User: The target is a DUF6314 domain-containing protein from Pseudonocardiaceae.

Target sequence: MQYWPVPDLAAYFGGAWRLDREIRTADGDPAGEVTGTATFTEAGGVLVYHEEGELRLGGYTGPVTRTLHYRPAGPGRAAVHFDHGGFFHDLDLRTGHWTADHPCRADFYRGEYCVTGAARWRQEWAVRGPAKDHVIVSRFTR

Starting minibinder: MLKEIVEKALEENGFEVDFDDEDDEFSITFPDPLDLTVSVKATPEDIYKFVKALLDSGDPINTEEFKELIEELEELMEEE

In silico complex, binder last:
């Protein structure tokens, strides 16, 4: 697999992206989706990710938002935090590919970033725990 | 009060719940790592659809609070 190197996160991610997210059970069955727009905006030395979209979950449909903070840590690197300030994962996209593990209490989260072109990237999060198993795939294009 | 029952049921299941008085809506935030915030109008119909979707998602959750909430919502939606 050949990836698209990202030595400058702000230059690559800055601006607006179309978001298509799928939420699946561990068996691969569809559980939900989000469609919408995600933006990366530079503010105070931080790259702020904000998404706005529509969630479809079973018979429910409604508006959703999500905010993350990408704090730069060098060329192609960042520490990613939730909006509430908690640390989520590290990131290094100098090769255009990154995996991150996030153990949290009894749950295990594995993330993967794949940058596949100048205007195309995705991430996948596998969530495994005693009470839950699911996969979240988010695809970004522009 | 419906607001208190909704907050209790969702918070018992790991969601963060806030109420927006200006728009008469709940802001319901999924637990980490999804951390997605959904705006749900504070009507019995919209709350029912959201809670029903959570129950039908197949996640093992404590359903006692959700069952009570579903029953109350069904009564309110059929009220004349």
């Amino acid at each position: 697999m050949q990836y698209w190197p990202v030595p400058d996160l702000a230059a690559y991610f800055g601006g607006a992206w179309r978001l298509d997210r799928e939420i699946r059970t561990a068996d691969g069955d569809p559980a939900g989706e989000v469609t919408g727009t995600a933006t990366f905006t530079e503010a105070g030395g931080v790259l702020v990710y904000h998404e706005e979209g529509e969630l479809r979950l079973g018979g429910y449909t409604g508006p959703v938002t999500r905010t993350l903070h990408y704090r730069p840590a060098g060329p192609g690197r960042a520490a990613v935090h939730f909006d509430h300030g908690g640390f989520f994962h590290d990131l290094d996209l100098r090769t255009g590919h990154w995996t991150a593990d996030h153990p949290c209490r009894a749950d295990f989260y594995r993330g993967e970033y794949c940058v596949t072109g100048a205007a195309r990237w995705r991430q996948e999060w596998a969530v495994r725990g005693p009470a839950k198993d699911h996969v979240i795939v988010s695809r970004f294009t522009r | 009060m419906l607001k208190e029952i909704v907050e209790k049921a969702l918070e018992e299941n790991g969601f963060e719940v806030d109420f927006d008085d200006e728009d008469d809506e709940f802001s319901i935030t999924f637990p980490d790592p999804l951390d997605l915030t959904v705006s749900v109008k504070a009507t019995p119909e919209d709350i029912y659809k959201f809670v029903k979707a959570l129950l039908d998602s197949g996640d093992p959750i404590n359903t006692e609070e959700f069952k009570e909430l579903i029953e109350e919502l069904e009564e309110l939606m059929e009220e004349e």

Advisor: Every structure and outcome here is a computed prediction, with no lab measurement behind it.

User: In the first round, would L34I with A53I leave the binder binding any differently from the start?

Advisor: Yes, more weakly by prediction, so the start remains the parent. Loop residue 34 keeps its backbone hydrogen bond to target Arg66. On the second helix, Ala53 touched only target Leu57, while isoleucine also reaches Gly58, Gly59 and Tyr60. The added contact brings no benefit, and either mutation could be responsible.

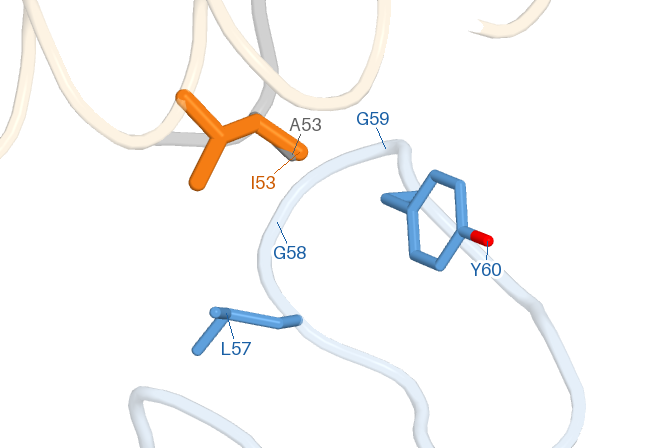
A53I beside target Leu57, Gly58, Gly59 and Tyr60, with the old side chain gray, the new one orange and target residues blue. In every panel, a dashed line is a polar contact in that particular model; the description keeps to bonds found in a majority of the models.

User: Do V40K and L54K bring about stronger binding than the parent's?

Advisor: No, predicted binding weakens sharply, and the binder cannot be reliably placed. Val40, on the third strand, lay against target Tyr60, and helix residue Leu54 grazed target Leu57. Charges may be poorly tolerated beside these hydrophobic groups.

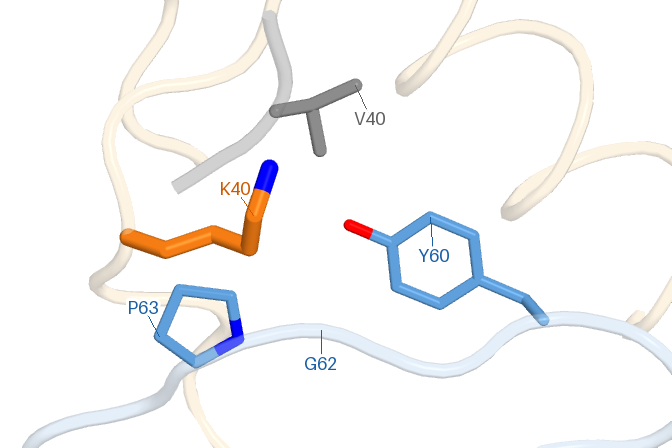
V40K laid onto the parent's pose, near target Tyr60, Gly62 and Pro63.

User: Do L34V and V40R leave binding unchanged?

Advisor: No, predicted binding drops steeply, and the pose is uncertain. Leu34 had hydrogen-bonded to target Arg66 through its backbone, and Val40 had touched target Tyr60. A positive charge at 40 is again suspect, though it never appears alone.

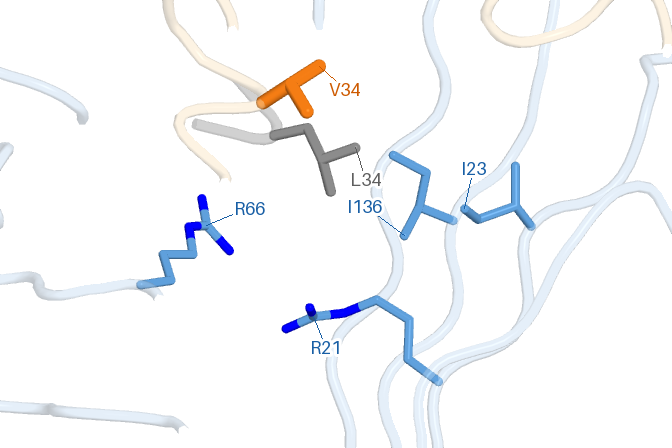
L34V near target Arg21, Ile23, Arg66 and Ile136.

User: Predict the outcome of T37S with A53F on complex formation.

Advisor: Complex formation is predicted to be disfavoured. Ser37 preserves the strand's backbone pairing with target Thr65. Phe53 extends beyond target Leu57 to Ala31 and Gly58. Bulk at 53 may hold the helix away from the target, although the serine could also contribute.

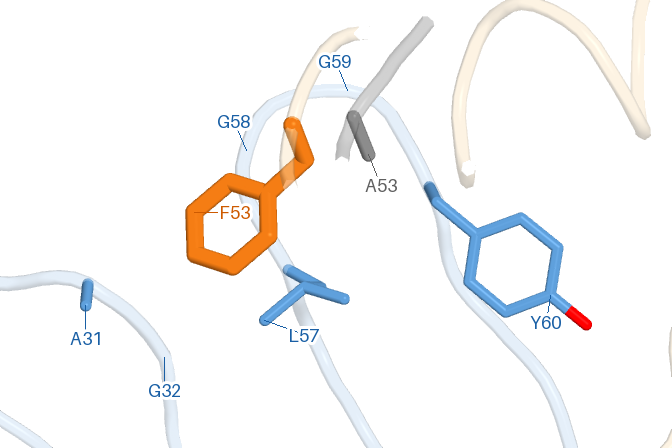
A53F beside target Ala31, Leu57, Gly58 and Tyr60.

User: Does D32T strengthen binding?

Advisor: No, predicted binding stays about the same, and the parent is kept. Aspartate and threonine both rest against target Phe82, suggesting that this loop position does not need its charge.

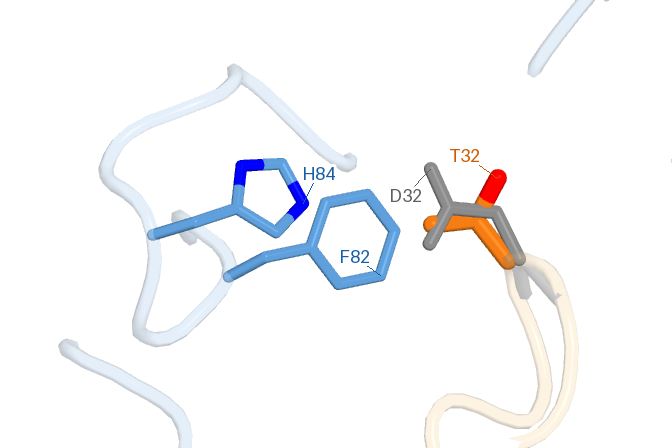
D32T beside target Phe82 and His84.

User: Would V38F with S39I change binding?

Advisor: Yes, it is predicted to be far weaker, with no dependable pose. Val38 nestled against target Tyr60 and Val64, while Ser39 made backbone hydrogen bonds to target Tyr60 and Pro63. Larger side chains might prevent the strands from pairing closely.

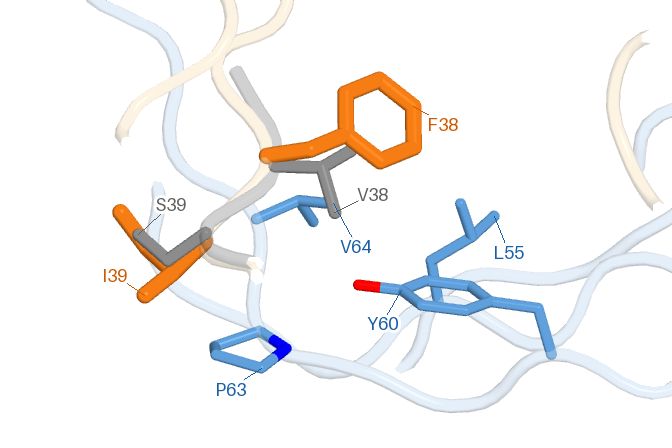
V38F and S39I near target Leu55, Tyr60, Pro63 and Val64.

User: Do D32A and I61K bring about stronger binding?

Advisor: Yes, stronger binding is predicted, and this becomes the parent. Ala32 keeps the contact with target Phe82 and adds a backbone hydrogen bond to Tyr109. Ile61 had no consistent partner, but lysine in this loop reaches target Ala131 and Lys132. Binder Pro33 also gains target Trp125, and binder Leu34 gains target Ile23 and Ile136. The loop at 32–34 seems better seated, though neither mutation can take sole credit.

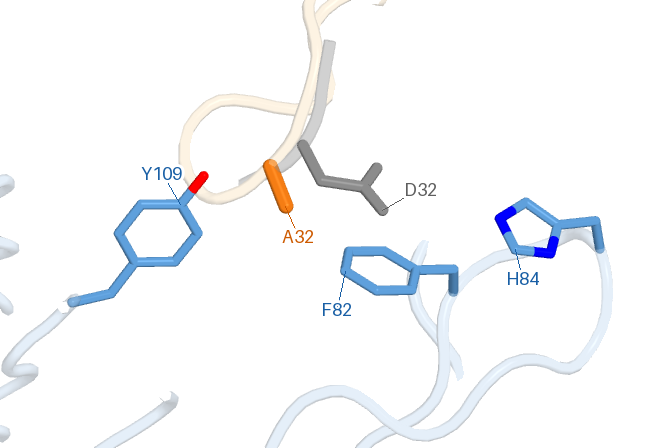
D32A beside target Phe82, His84 and Tyr109.

User: Does L34R leave binding unchanged?

Advisor: No, predicted binding goes down. Arginine retains the backbone bond to target Arg66 but gives up Ile23 and Ile136, and binder Pro33 loses target Trp125. A charged group probably suits this hydrophobic patch poorly.

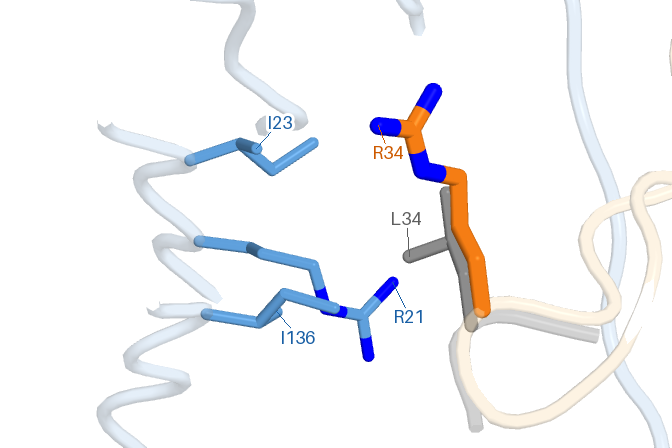
L34R near target Arg21, Ile23 and Ile136.

User: What does L34K do to complex formation?

Advisor: It is predicted to disfavour it. Lysine keeps leucine's contacts and adds target His134, while binder Asp35 forms a salt bridge with target Arg66. However, binder Ser39 loses its backbone bonds to target Tyr60 and Pro63. A charge at 34 appears costly even when the local contacts survive.

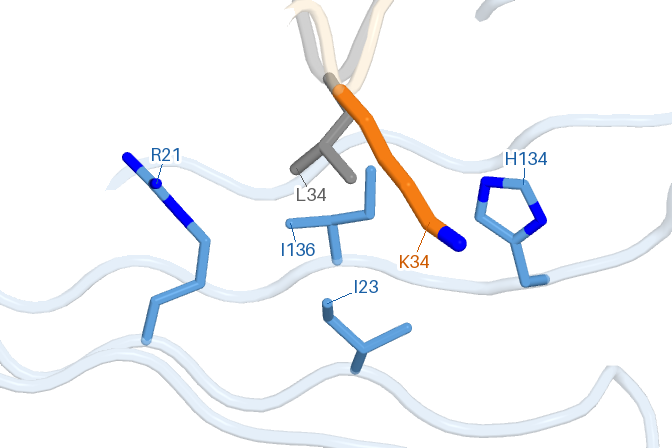
L34K near target Arg21, Ile23, His134 and Ile136.

User: Does D59F strengthen binding?

Advisor: Yes, it strengthens predicted binding and is carried forward. Loop residue Asp59 only brushed target Lys132, whereas phenylalanine settles against target Ile23, Leu57 and His134. The ring likely covers hydrophobic surface that aspartate left unused.

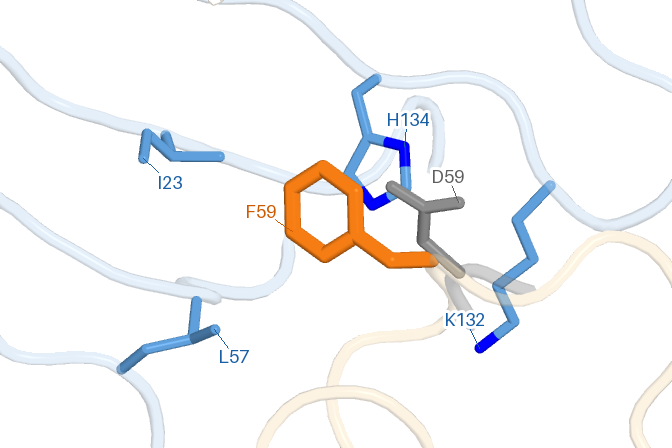
D59F among target Ile23, Leu57, Lys132 and His134.

User: Would A53G leave the binder binding any differently?

Advisor: Yes, more strongly by prediction, so Gly53 joins the parent. Alanine pressed on target Leu57, which glycine only skims. Binder Leu54 now meets that leucine, and binder Ser57 hydrogen-bonds to the backbone of target Ala31. Removing the methyl group may let the helix sit closer, consistent with the losses when 53 was enlarged.

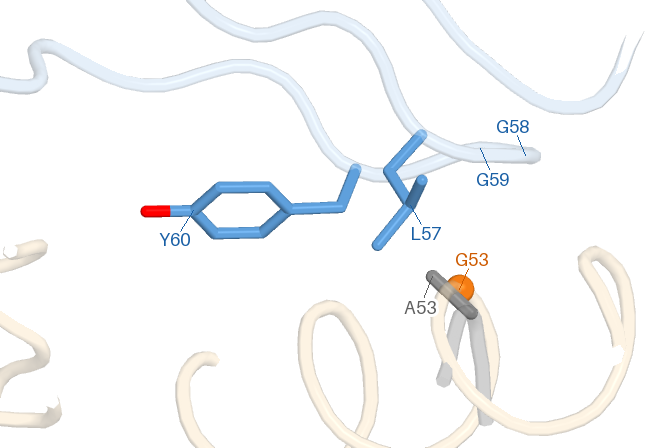
A53G beside target Leu57, Gly58, Gly59 and Tyr60.

User: Does S39T bring about stronger binding?

Advisor: No, predicted binding matches the parent's, so serine stays. Both residues make only glancing contact with target Tyr60 and Pro63, so the added methyl probably has little to engage.

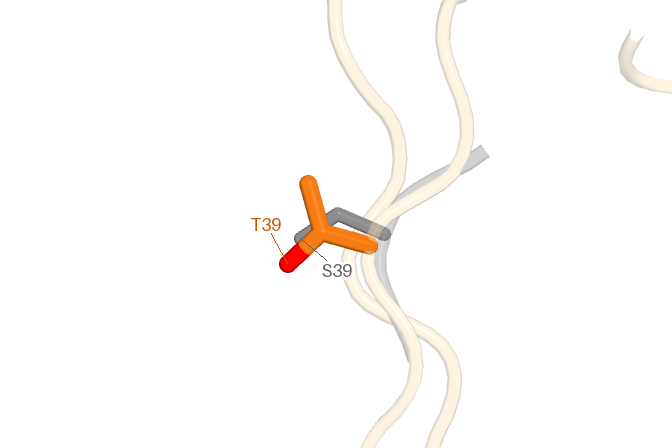
S39T, with no target residue close enough to be drawn.

User: Do T37D and F59Q leave binding unchanged?

Advisor: No, predicted binding goes down. Asp37 still pairs with the backbone of target Thr65, but Gln59 only grazes target Ile23, Leu57 and His134, where phenylalanine sat firmly. Binder Ser57 also loses hydrogen bonds. Losing the ring is a plausible cause, though the aspartate may share the blame.

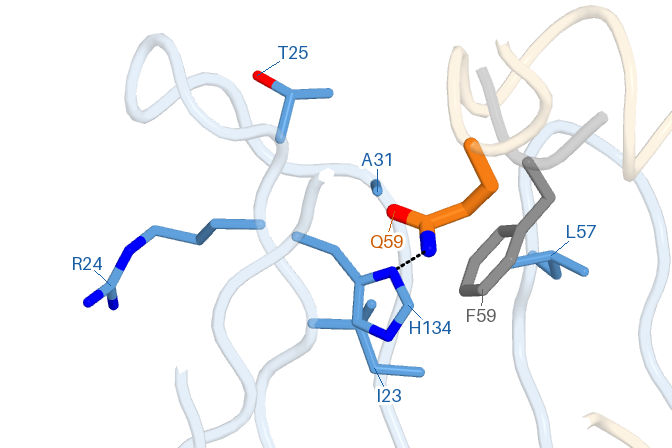
F59Q near target Ile23, Ala31, Leu57 and His134.

User: Predict the outcome of P33L with F50L.

Advisor: Complex formation is predicted to be strongly disfavoured. Pro33 sat among target Phe88, Tyr109 and Trp125, but leucine moves to target Ile23 as the loop rearranges. Helix residue 50 still touches target Tyr60. Proline's rigid ring may hold the loop in the aromatic pocket, although the smaller residue at 50 could matter too.

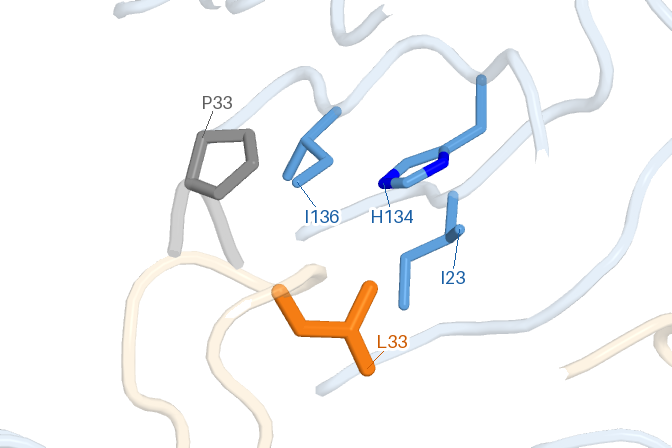
P33L near target Ile23, His134 and Ile136, with the parent laid onto the new pose.

User: Do L36I and G58L strengthen binding?

Advisor: No, predicted binding gets weaker. Strand residue 36 keeps target Val64 and adds Leu55 and Arg66. Binder Gly58 only skimmed target His134, while leucine lies against it and target Ile23 and Leu57. Binder Ser57 loses hydrogen bonds, so Leu58 may crowd the end of the helix, but its effect is not isolated.

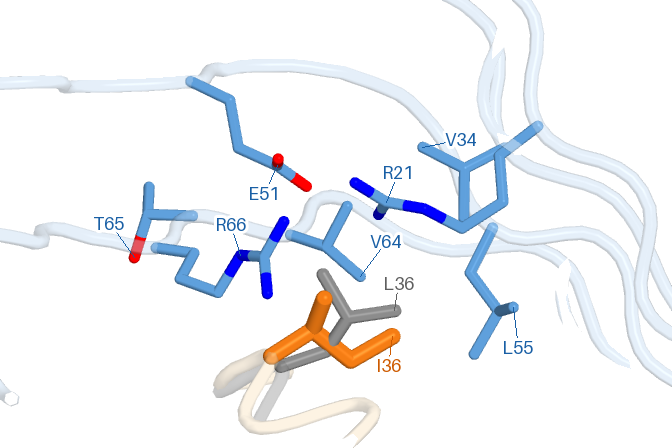
L36I near target Leu55, Val64 and Arg66.

User: Would L34D with S57Y change binding?

Advisor: Yes, it is predicted to be much weaker. Asp34 gains a hydrogen bond to target His134 but loses Ile23. Binder Ser57 hydrogen-bonded to target Ala31, Gly58 and His134; tyrosine forfeits those bonds and spreads toward target Pro30. Charge at 34 and bulk at 57 are both plausible causes.

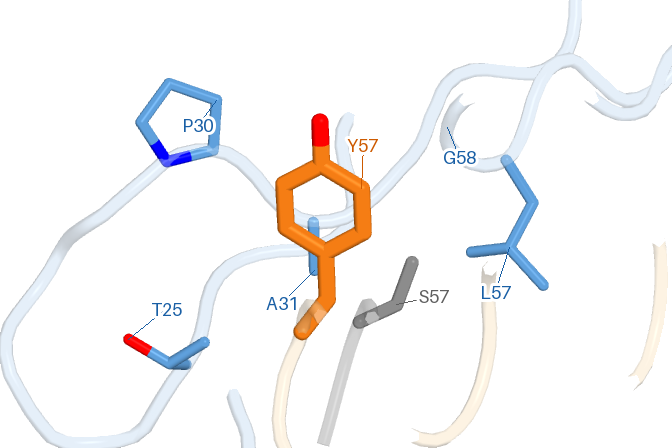
S57Y beside target Pro30, Ala31, Leu57 and Gly58.

User: Does F50E bring about stronger binding?

Advisor: No, predicted binding weakens greatly. Glutamate still touches target Tyr60 and even hydrogen-bonds to it, but binder Ser57 loses its hold on target Ala31 and Gly58. Phenylalanine probably supplies hydrophobic packing that positions the helix, which a carboxylate cannot replace.

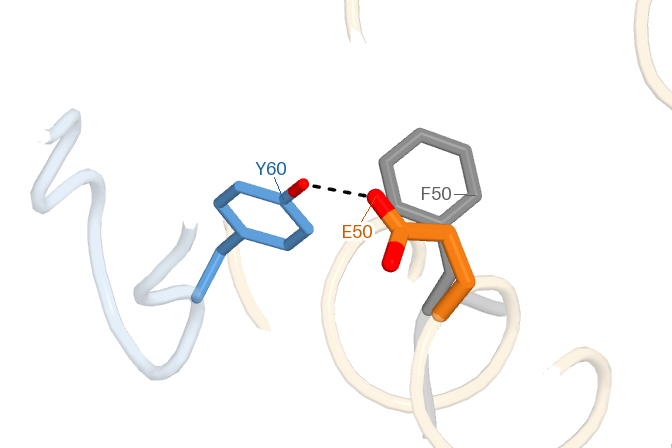
F50E beside target Tyr60, with the parent laid onto the new pose.

User: Do S57N and P60A leave binding unchanged?

Advisor: No, predicted binding goes up, and both are kept. Asn57 retains contact with target Ala31 and Leu57 and the backbone bond to His134, though serine's side-chain hydrogen bonds disappear. Loop residue Pro60 had no stable partner, and alanine just brushes target Ala131. Farther off, binder Ala32 gains packing with target Tyr109, and binder Pro33 with target Val127. Other contacts are lost, so the structures do not clearly explain the gain or assign it to either mutation.

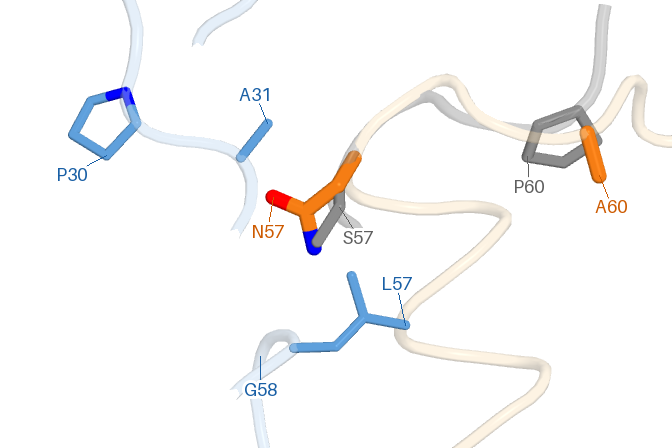
S57N and P60A, with target Pro30, Ala31, Leu57 and Gly58.

User: What do P33Q and V38M do to complex formation?

Advisor: They are predicted to disfavour it strongly. Gln33 keeps target Arg66, Phe88 and Tyr109 and gains His102, but loses Trp125 and Val127. Met38 retains valine's contacts with target Leu55, Tyr60 and Val64 and adds Gly62. Poorer filling of the aromatic pocket may be the cause, though methionine could also disturb the strand.

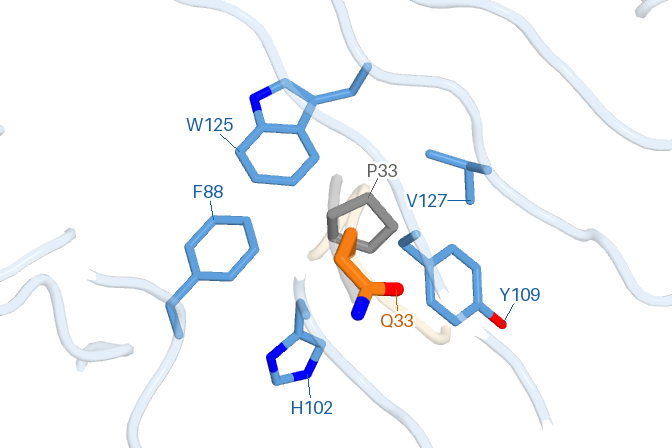
P33Q among target Phe88, His102, Tyr109, Trp125 and Val127.

User: Which design comes out best?

Advisor: The current parent, carrying D32A, A53G, S57N, D59F, P60A and I61K. It is predicted to bind far better than the start, with a confidently modelled interface.

Final sequence: MLKEIVEKALEENGFEVDFDDEDDEFSITFPAPLDLTVSVKATPEDIYKFVKGLLDNGFAKNTEEFKELIEELEELMEEE

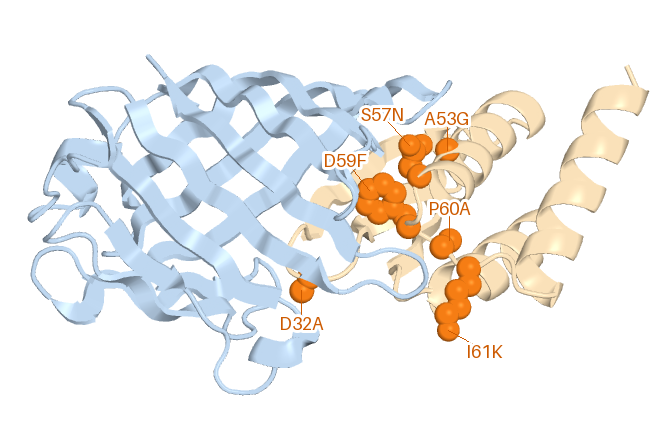
The whole final complex, with the target pale blue, the binder pale orange and side chains that differ from the start as orange spheres.

User: What does this target want from a binder?

Advisor: The predictions favour a strand whose backbone pairs with target Pro63 and Thr65 through binder residues 39 and 37. Modest hydrophobic side chains, Leu36, Val38 and Val40, cover target Leu55, Tyr60 and Val64. In the preceding loop, they favour proline at 33 against target Phe88, Tyr109 and Trp125, and leucine at 34 against target Ile136, both with backbone bonds to target Arg66.

On the helix, they favour phenylalanine at 50 against target Tyr60 and glycine at 53 for a close approach. Another phenylalanine at 59 covers target Ile23, Leu57 and His134. Ala32, Asn57, Ala60 and Lys61 suit the binder too, though each arrives as part of a pair.

The clearest things to avoid are positive charge at 34 and negative charge at 50. Paired mutations also caution against charge at 40, replacing Pro33, and bulk at 38, 53, 57 or 58. Extra contacts alone do not ensure stronger predicted binding, particularly when the strand pairing or helix placement suffers.